Side-chain changes in a nanobody designed against a phage SWIM-type domain-containing protein

The target was a SWIM-type domain-containing protein from an uncultured Caudovirales phage.

Target sequence, possibly one domain of the protein: MSTPMSEPITRRLIQVFLSQSQTPGPGIFEVCADYEDVERLDCTCPGFKSRKTCKHTSFVQARIDSNSGTYPLEISSRATPEDALKARESNEAFRDFVIRFGKIEVC

Starting nanobody, numbered sequentially along the chain: QVQLQESGGGLVQPGGSLRLSCAASGFISSIGLMRWYRQAPGEEREFVAFILVDDDFTNYADSVKGRFTISRDNGKNTLYLQMNSLKPEDTAVYFCVAKDTEQNNSWGQGTQVTVSS

In silico complex, binder last:
Amino acid sequence: MSTPMSEPITRRLIQVFLSQSQTPGPGIFEVCADYEDVERLDCTCPGFKSRKTCKHTSFVQARIDSNSGTYPLEISSRATPEDALKARESNEAFRDFVIRFGKIEVC
Amino acid sequence: QVQLQESGGGLVQPGGSLRLSCAASGFISSIGLMRWYRQAPGEEREFVAFILVDDDFTNYADSVKGRFTISRDNGKNTLYLQMNSLKPEDTAVYFCVAKDTEQNNSWGQGTQVTVSS
Repeated sequence: MSTPMSEPITRRLIQVFLSQSQTPGPGIFEVCADYEDVERLDCTCPGFKSRKTCKHTSFVQARIDSNSGTYPLEISSRATPEDALKARESNEAFRDFVIRFGKIEVC
Repeated sequence: QVQLQESGGGLVQPGGSLRLSCAASGFISSIGLMRWYRQAPGEEREFVAFILVDDDFTNYADSVKGRFTISRDNGKNTLYLQMNSLKPEDTAVYFCVAKDTEQNNSWGQGTQVTVSS
């Protein structure tokens, strides 16, 4: 169990960003969305913490807005129907699916 | 909590310019993201542009890139949209939207922009 009952798992990974950070090497940041409200977003980048927004969550928000309120998850043609079925089994399986097959946005 | 009021819309010829304003009041210290949206009759709302409050990072929809500029004035709590080289397809009601630290959106009532000869 990854969380106590008072802190349920309510979010899933929907977009990975590869950032040209100010530190050596590329930064990898993850945007997750709430299961019930795709507009409730978080990001692992340092810029998110202050105001609960950053360029990554704002990019994701803009894409949701341009797609009639849903996030258009871009998946590699390498993914099979079996991969997609497995992704439905758990939050961990869905995360693995997005990491393995999701388009990474360079920012 | 946060109240938004747009202004500056009107009728303009193709190729003309308009500057929209959005005045924010209320609990404005909680705002992290400000956006412009537009909605034409019979269509869904369309993203136009955003600006991040902390560092003024901006982004635009492809359809307006190079023609529209989002900006804001910290001292007056006002968001702007400078619209240049206007086309008939830019005709819409334009909305200002603010997202706060609890991820709630506040919407203005909108201002009409009409581009026609």

All structures and outcomes below were computed predictions about the interface, and none was measured in an experiment.

1. Ser29Asp+Gly32Thr ranked far lower than the starting design. In the binder's CDR1, Ser29 had made a backbone hydrogen bond to target Arg51, whereas Asp29 found no steady partner despite its complementary charge. Thr32 rested against target Thr53, which the glycine had only grazed. Binder Ile31 and Thr101 also lost their contacts with Arg51, and Gln103 its packing against target Arg40, suggesting a disturbance that spread beyond CDR1.

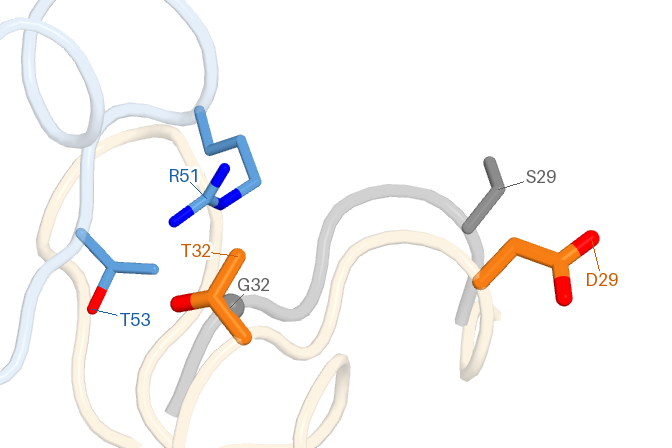
Gly32Thr and Ser29Asp, with old side chains in gray, new ones in orange, and target Arg51 and Thr53 in blue. Dashes in these pictures mark polar contacts in a single prediction; the description keeps to bonds found in a majority of the models.

2. Predicted affinity fell with Phe57Leu+Asn59Asp+Thr101Phe. Leu57 still lay against target Lys55 and Phe101 against target Arg51, while position 59 had no stable contact before or after. The contacts therefore did not explain the decline.

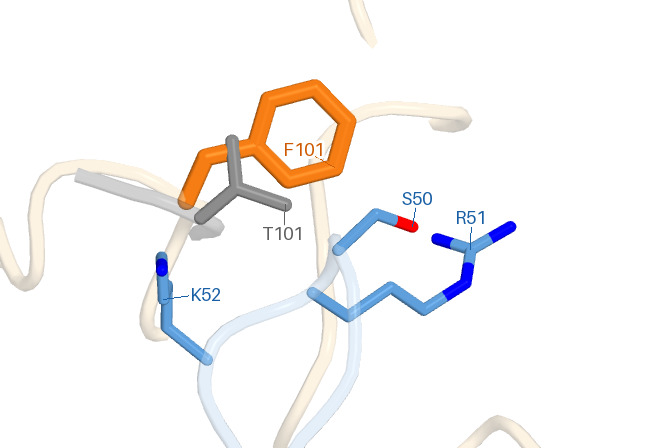
Thr101Phe beside target Ser50, Arg51 and Lys52.

3. Gly32Ala+Asp54Gln was expected to hurt binding. Asp54 in CDR2 had packed against target Arg51 and formed a salt bridge with it, but neutral glutamine only brushed that residue and target Gly47. Ala32 gained packing against target Thr53, while binder Arg35 lost its packing against target Gln61. The missing charge pair probably outweighed anything the added methyl group offered.

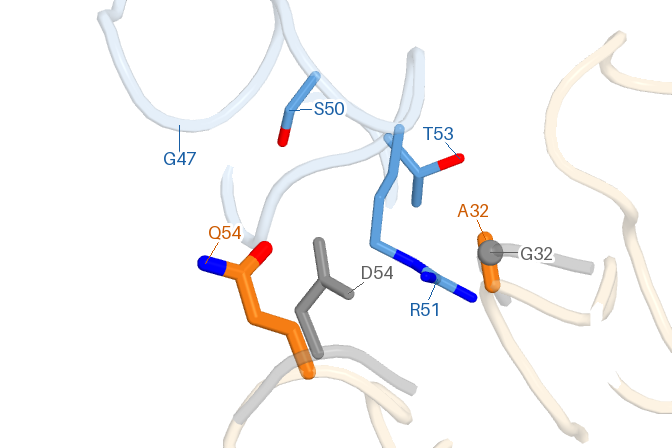
Asp54Gln and Gly32Ala with target Gly47, Ser50, Arg51 and Thr53.

4. Phe50Thr+Lys99Arg+Gln103Phe ranked far worse than the running best. Phe50 had covered target Ser58, Lys99 had hydrogen-bonded to target Gln61 and the Glu39 backbone, and Gln103 had lain against target Arg40 and Leu41, bonding to the latter's backbone. The variant could not be placed reliably on the target, so its new contacts were unknown and no single change could be blamed.

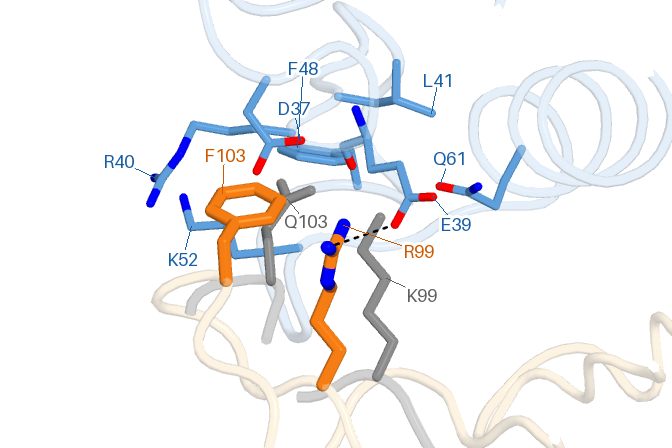
Gln103Phe and Lys99Arg with target Glu39, Arg40, Leu41 and Gln61.

5. With Gly32Asp+Leu52Asn, predicted affinity fell sharply. Leu52 had supplied a nonpolar surface against target Cys54 and Lys55, and Gly32 had sat at the edge of target Arg51 and Thr53. No dependable binding arrangement emerged. Burying a charge and a polar amide here may have cost too much, since both must shed water to pack.

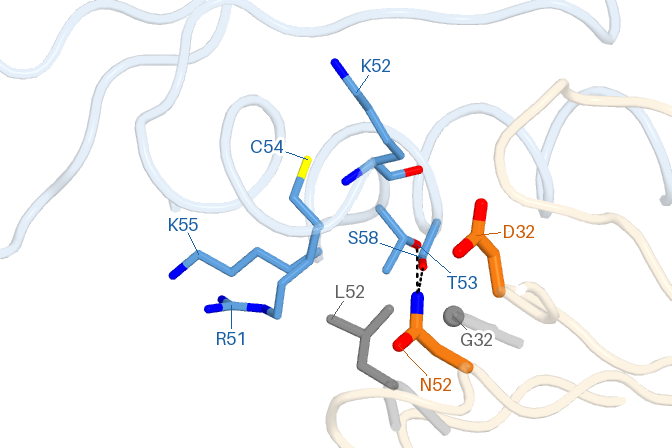
Leu52Asn and Gly32Asp along target Arg51 to Lys55.

6. Leu33Asp+Phe50Asn+Asp54Tyr ranked much lower than the starting design, which remained the running best. The changes replaced both hydrophobic side chains lying against target Ser58 and removed the acid paired with target Arg51. The modelled complex was too uncertain to show what the replacements did.

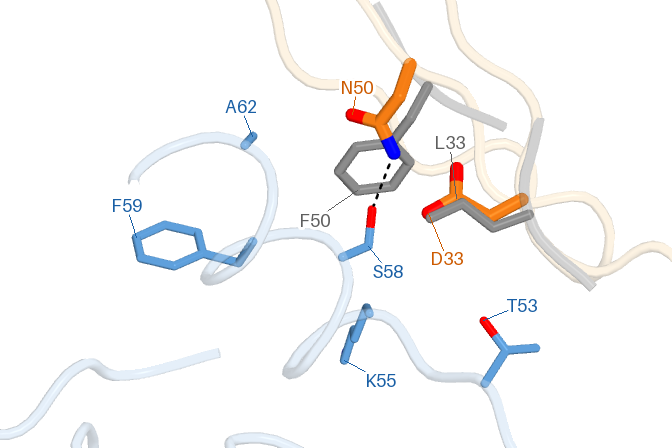
Phe50Asn and Leu33Asp with target Thr53, Ser58, Phe59 and Ala62.

7. Gly32Thr+Phe50Asn+Asp56Gly ranked higher and became the running best, carrying all three changes forward. Asn50 exchanged the ring's packing against target Ser58 for a hydrogen bond to the backbone of that helical residue. Thr32 packed against target Thr53, and position 56 still had no steady contact. Binder Leu33 shifted from Ser58 to target Gln61, Phe47 reached target Asp65 and Leu52 reached Thr53, although Ser29 and Ile31 lost their backbone bonds to target Arg51. Thr32 and Asn50 had each appeared in a much poorer variant, so any benefit from them seemed to depend on the accompanying changes.

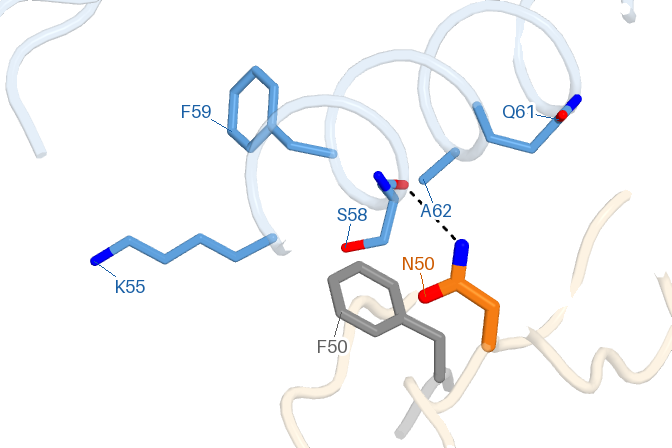
Phe50Asn with target Ser58, Phe59, Gln61 and Ala62.

8. Leu33Asp+Leu52Pro+Phe57Tyr was expected to hurt greatly relative to the new running best. Asp33 lost the leucine's contact with target Gln61, and Tyr57 no longer held against target Lys55. Leu52 had spanned target Thr53 to Lys55, whereas Pro52 merely grazed target Ser58. Binder Asn50 lost its hydrogen bond, and Arg35 and Phe47 lost some packing. Proline, which constrains the backbone, may have reshaped CDR2, though its effect was not isolated.

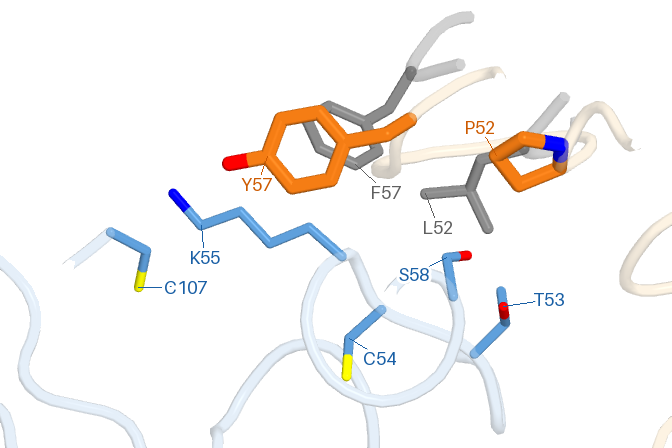
Leu52Pro and Phe57Tyr with target Thr53, Cys54, Lys55 and Ser58.

9. Phe57Leu+Asn105Arg ranked worse. In CDR3, Arg105 replaced a hydrogen bond to target Glu39 with packing against it and salt bridges to both it and target Asp37. Leu57 kept the contact with target Lys55, but binder Leu33 left target Gln61, and Asn59 lost the bond it had by then made to the backbone of target Ser58. The new salt bridges apparently did not repay these losses, perhaps because exposed charge pairs compete with water.

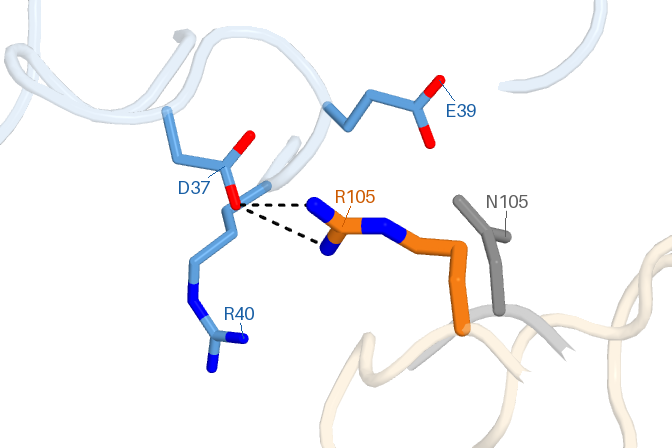
Asn105Arg with target Asp37, Glu39 and Arg40.

10. Predicted affinity fell steeply for Asn50Phe+Thr101Asp+Gln103Arg. The restored Phe50 covered target Ser58, Phe59 and Ala62 but gave up the backbone hydrogen bond, and Asp101 stayed as peripheral as the threonine. Arg103 kept the bond to the backbone of target Leu41, yet lost the glutamine's packing and put a positive charge near target Arg40. Binder Arg35 also lost its salt bridge to target Asp65. Repulsion at position 103 plausibly contributed.

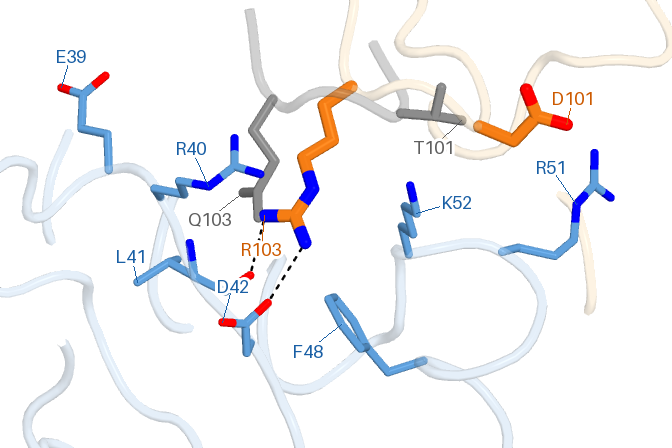
Gln103Arg and Thr101Asp with target Arg40, Leu41, Arg51 and Lys52.

11. Asp54Glu+Phe57Asn+Asn59Met ranked far lower. Glu54 preserved the salt bridge to target Arg51, but Asn57 scarcely reached target Lys55, where the ring had packed. Met59 lay against target Phe59 and Ala62 without the asparagine's bond to the Ser58 backbone, and binder Gln103 lost its packing against target Leu41. The added nonpolar contact seemed a poor exchange for the ring and the hydrogen bond.

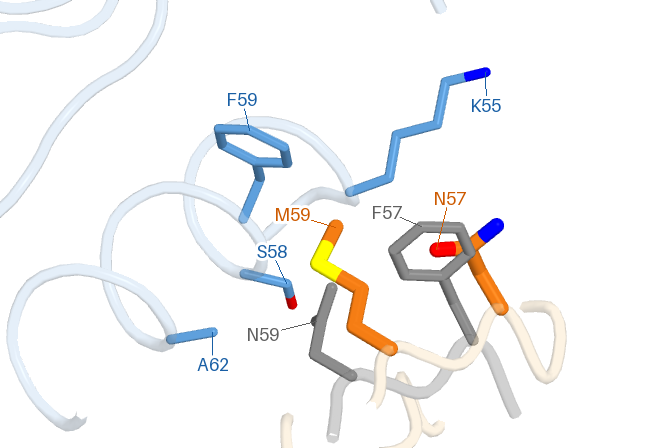
Asn59Met and Phe57Asn with target Lys55, Ser58, Phe59 and Ala62.

12. Arg35Ser+Leu52Arg was expected to hurt binding severely. Arg35 had formed salt bridges with target Glu39 and Asp65 and packed against Gln61, a role for which serine lacks both reach and charge. Arg52 introduced a long cation where leucine had fitted against target Thr53, Cys54 and the positively charged Lys55. Either could have been damaging, but the prediction settled on no trustworthy arrangement.

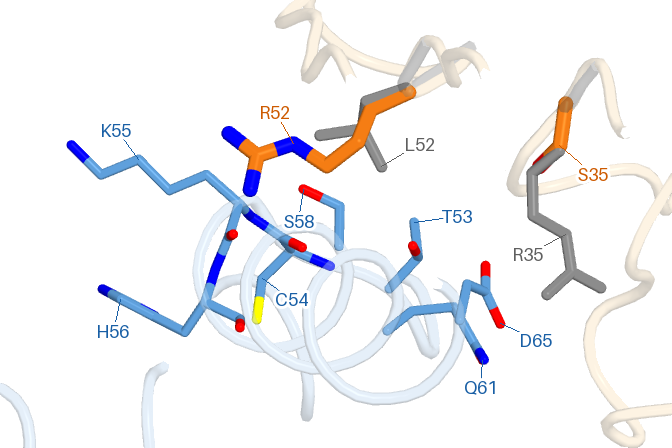
Leu52Arg and Arg35Ser, superimposed on the earlier design's pose, with target Thr53, Cys54, Lys55, Gln61 and Asp65.

13. Leu33Phe+Arg35Lys ranked lower than the running best. Phe33 met target Gln61 as leucine had. Lys35 retained the salt bridge to target Asp65 but lost the one to Glu39, along with the packing against Gln61. This suggested that charge alone was insufficient, and that arginine's longer, branched end was better able to span the two acids.

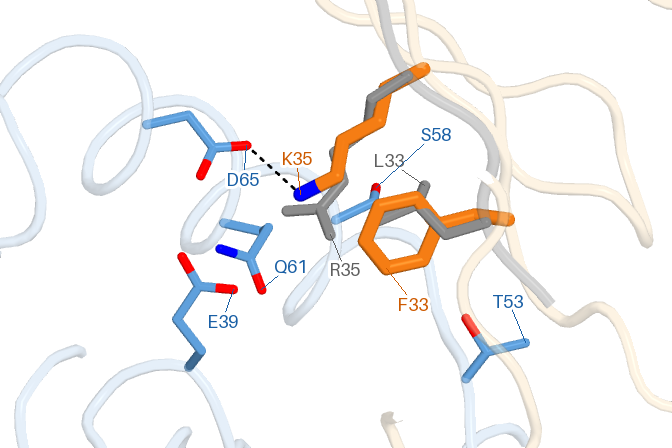
Arg35Lys and Leu33Phe with target Glu39, Gln61 and Asp65.

14. Thr32Gly+Asn50Phe+Gln103Arg ranked much worse. With two starting residues restored, binder Ser29 and Ile31 regained their bonds to target Arg51, but the position 50 hydrogen bond disappeared, as did packing against target Thr53 and Gln61. Arg103 reached target Lys52 and kept its backbone bond, yet again sat near the like charge of target Arg40. Because this variant and variant 10 shared both Phe50 and Arg103, their costs could not be separated.

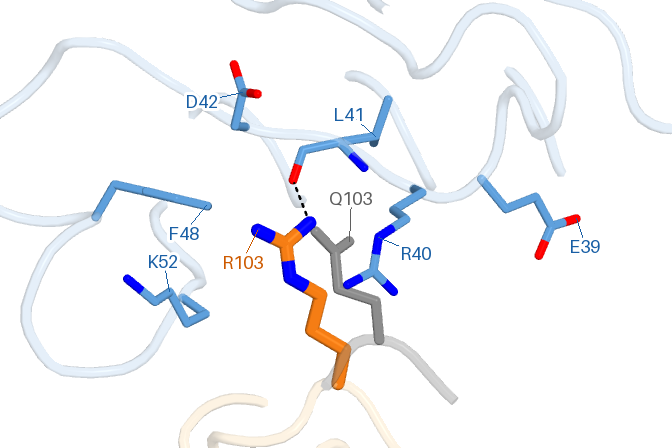
Gln103Arg with target Arg40, Leu41 and Lys52.

15. Predicted affinity rose with Thr101Lys+Gln103Trp, and both changes passed into the running best. Trp103 kept the hydrogen bond to the backbone of target Leu41 and extended the packing from target Arg40 and Leu41 to Glu39. Its broad, uncharged ring, which can also donate a hydrogen bond, plausibly suited this loop. Lys101 lay against target Lys52, which threonine had only skimmed, and binder Lys99 gained packing against Glu39. Neither change was tested alone.

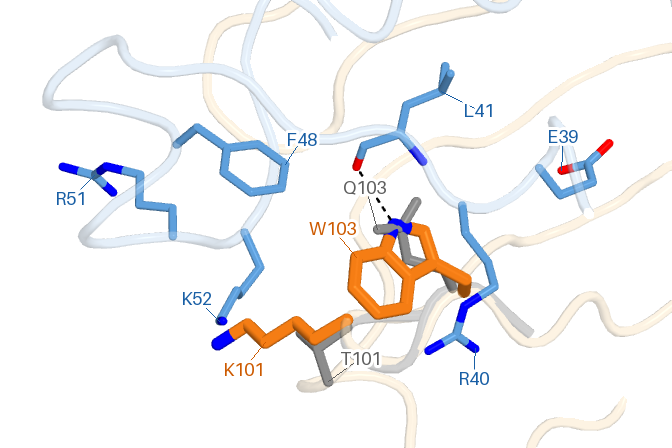
Gln103Trp and Thr101Lys with target Glu39, Arg40, Leu41 and Lys52.

16. Phe57Leu+Asn59Arg ranked lower than this new running best. Arg59 kept a hydrogen bond to target Ser58 and packing against Ala62, and added a bond to the backbone of target Lys55 and contact with target Phe59. However, neither it nor binder Asn50 still bonded to the Ser58 backbone, a possible cause of the decline. Leu57 still touched Lys55, but every variant carrying it had ranked lower, so the smaller side chain may have shared the blame.

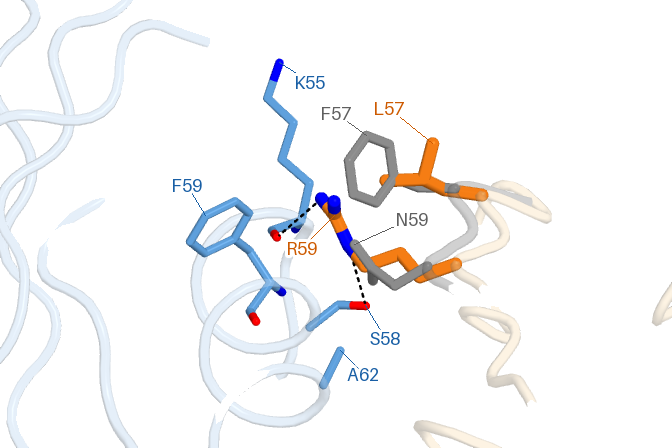
Asn59Arg and Phe57Leu with target Lys55, Ser58, Phe59 and Ala62.

17. For Asn50Asp+Glu102Gly, predicted affinity fell a long way. Asn50 had bonded to the backbone of target Ser58, while Glu102 had hardly touched target Arg40, and the variant had no reliable placement. Aspartate lacks asparagine's side-chain hydrogen-bond donor, and glycine may have loosened CDR3, but both explanations remained conjecture.

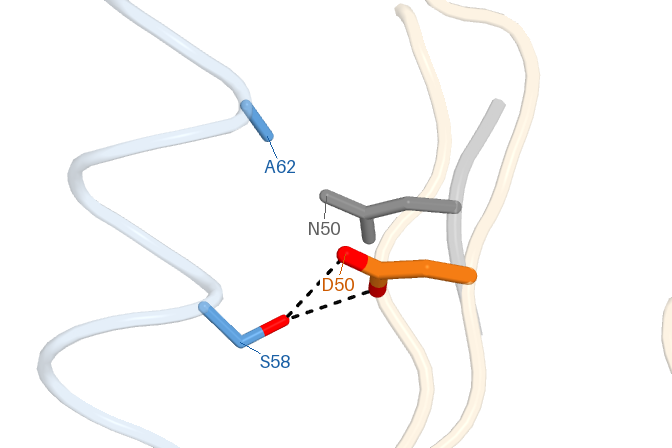
Asn50Asp with target Ser58 and Ala62.

The best design overall was variant 15, which carried Gly32Thr+Phe50Asn+Asp56Gly+Thr101Lys+Gln103Trp. It ranked far better than the starting design, and its interface was predicted with moderate confidence.

Final sequence: QVQLQESGGGLVQPGGSLRLSCAASGFISSITLMRWYRQAPGEEREFVANILVDDGFTNYADSVKGRFTISRDNGKNTLYLQMNSLKPEDTAVYFCVAKDKEWNNSWGQGTQVTVSS

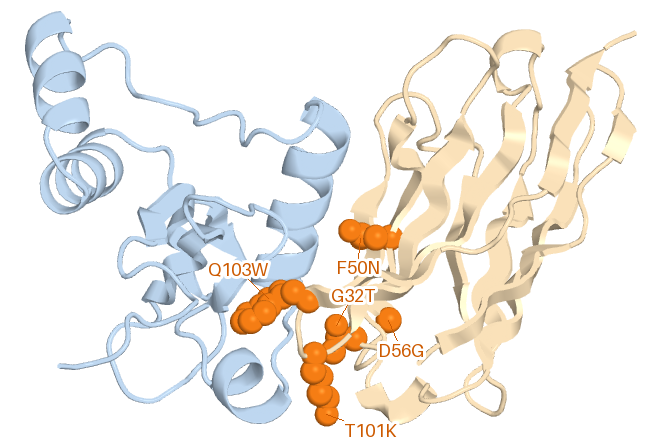
The whole final complex, with the target in pale blue, the binder in pale orange and the side chains that differ from the start as orange spheres.

Along the target helix, the predictions favored neutral amides at binder positions 50 and 59, bonded to the Ser58 backbone. They also favored Leu33 against target Gln61 and Arg35 spanning target Glu39 and Asp65, with the unvaried framework residues Tyr37 and Phe47 meeting Asp65 as well. The target stretch from Arg51 to Lys55 was best matched by an acid at binder position 54, threonine at 32, leucine at 52 and phenylalanine at 57. In CDR3, the preferred combination placed tryptophan at 103 across target Glu39 to Leu41, Lys99 and Asn105 at Glu39, and Lys101 against target Lys52.

Because changes always came in groups, these preferences applied most firmly in combination. The predictions disfavored variants that put aspartate at binder positions 33 or 50, replaced Leu52 with a polar residue or proline, shortened Arg35 or Phe57, neutralized Asp54, or set an arginine at 103 beside target Arg40.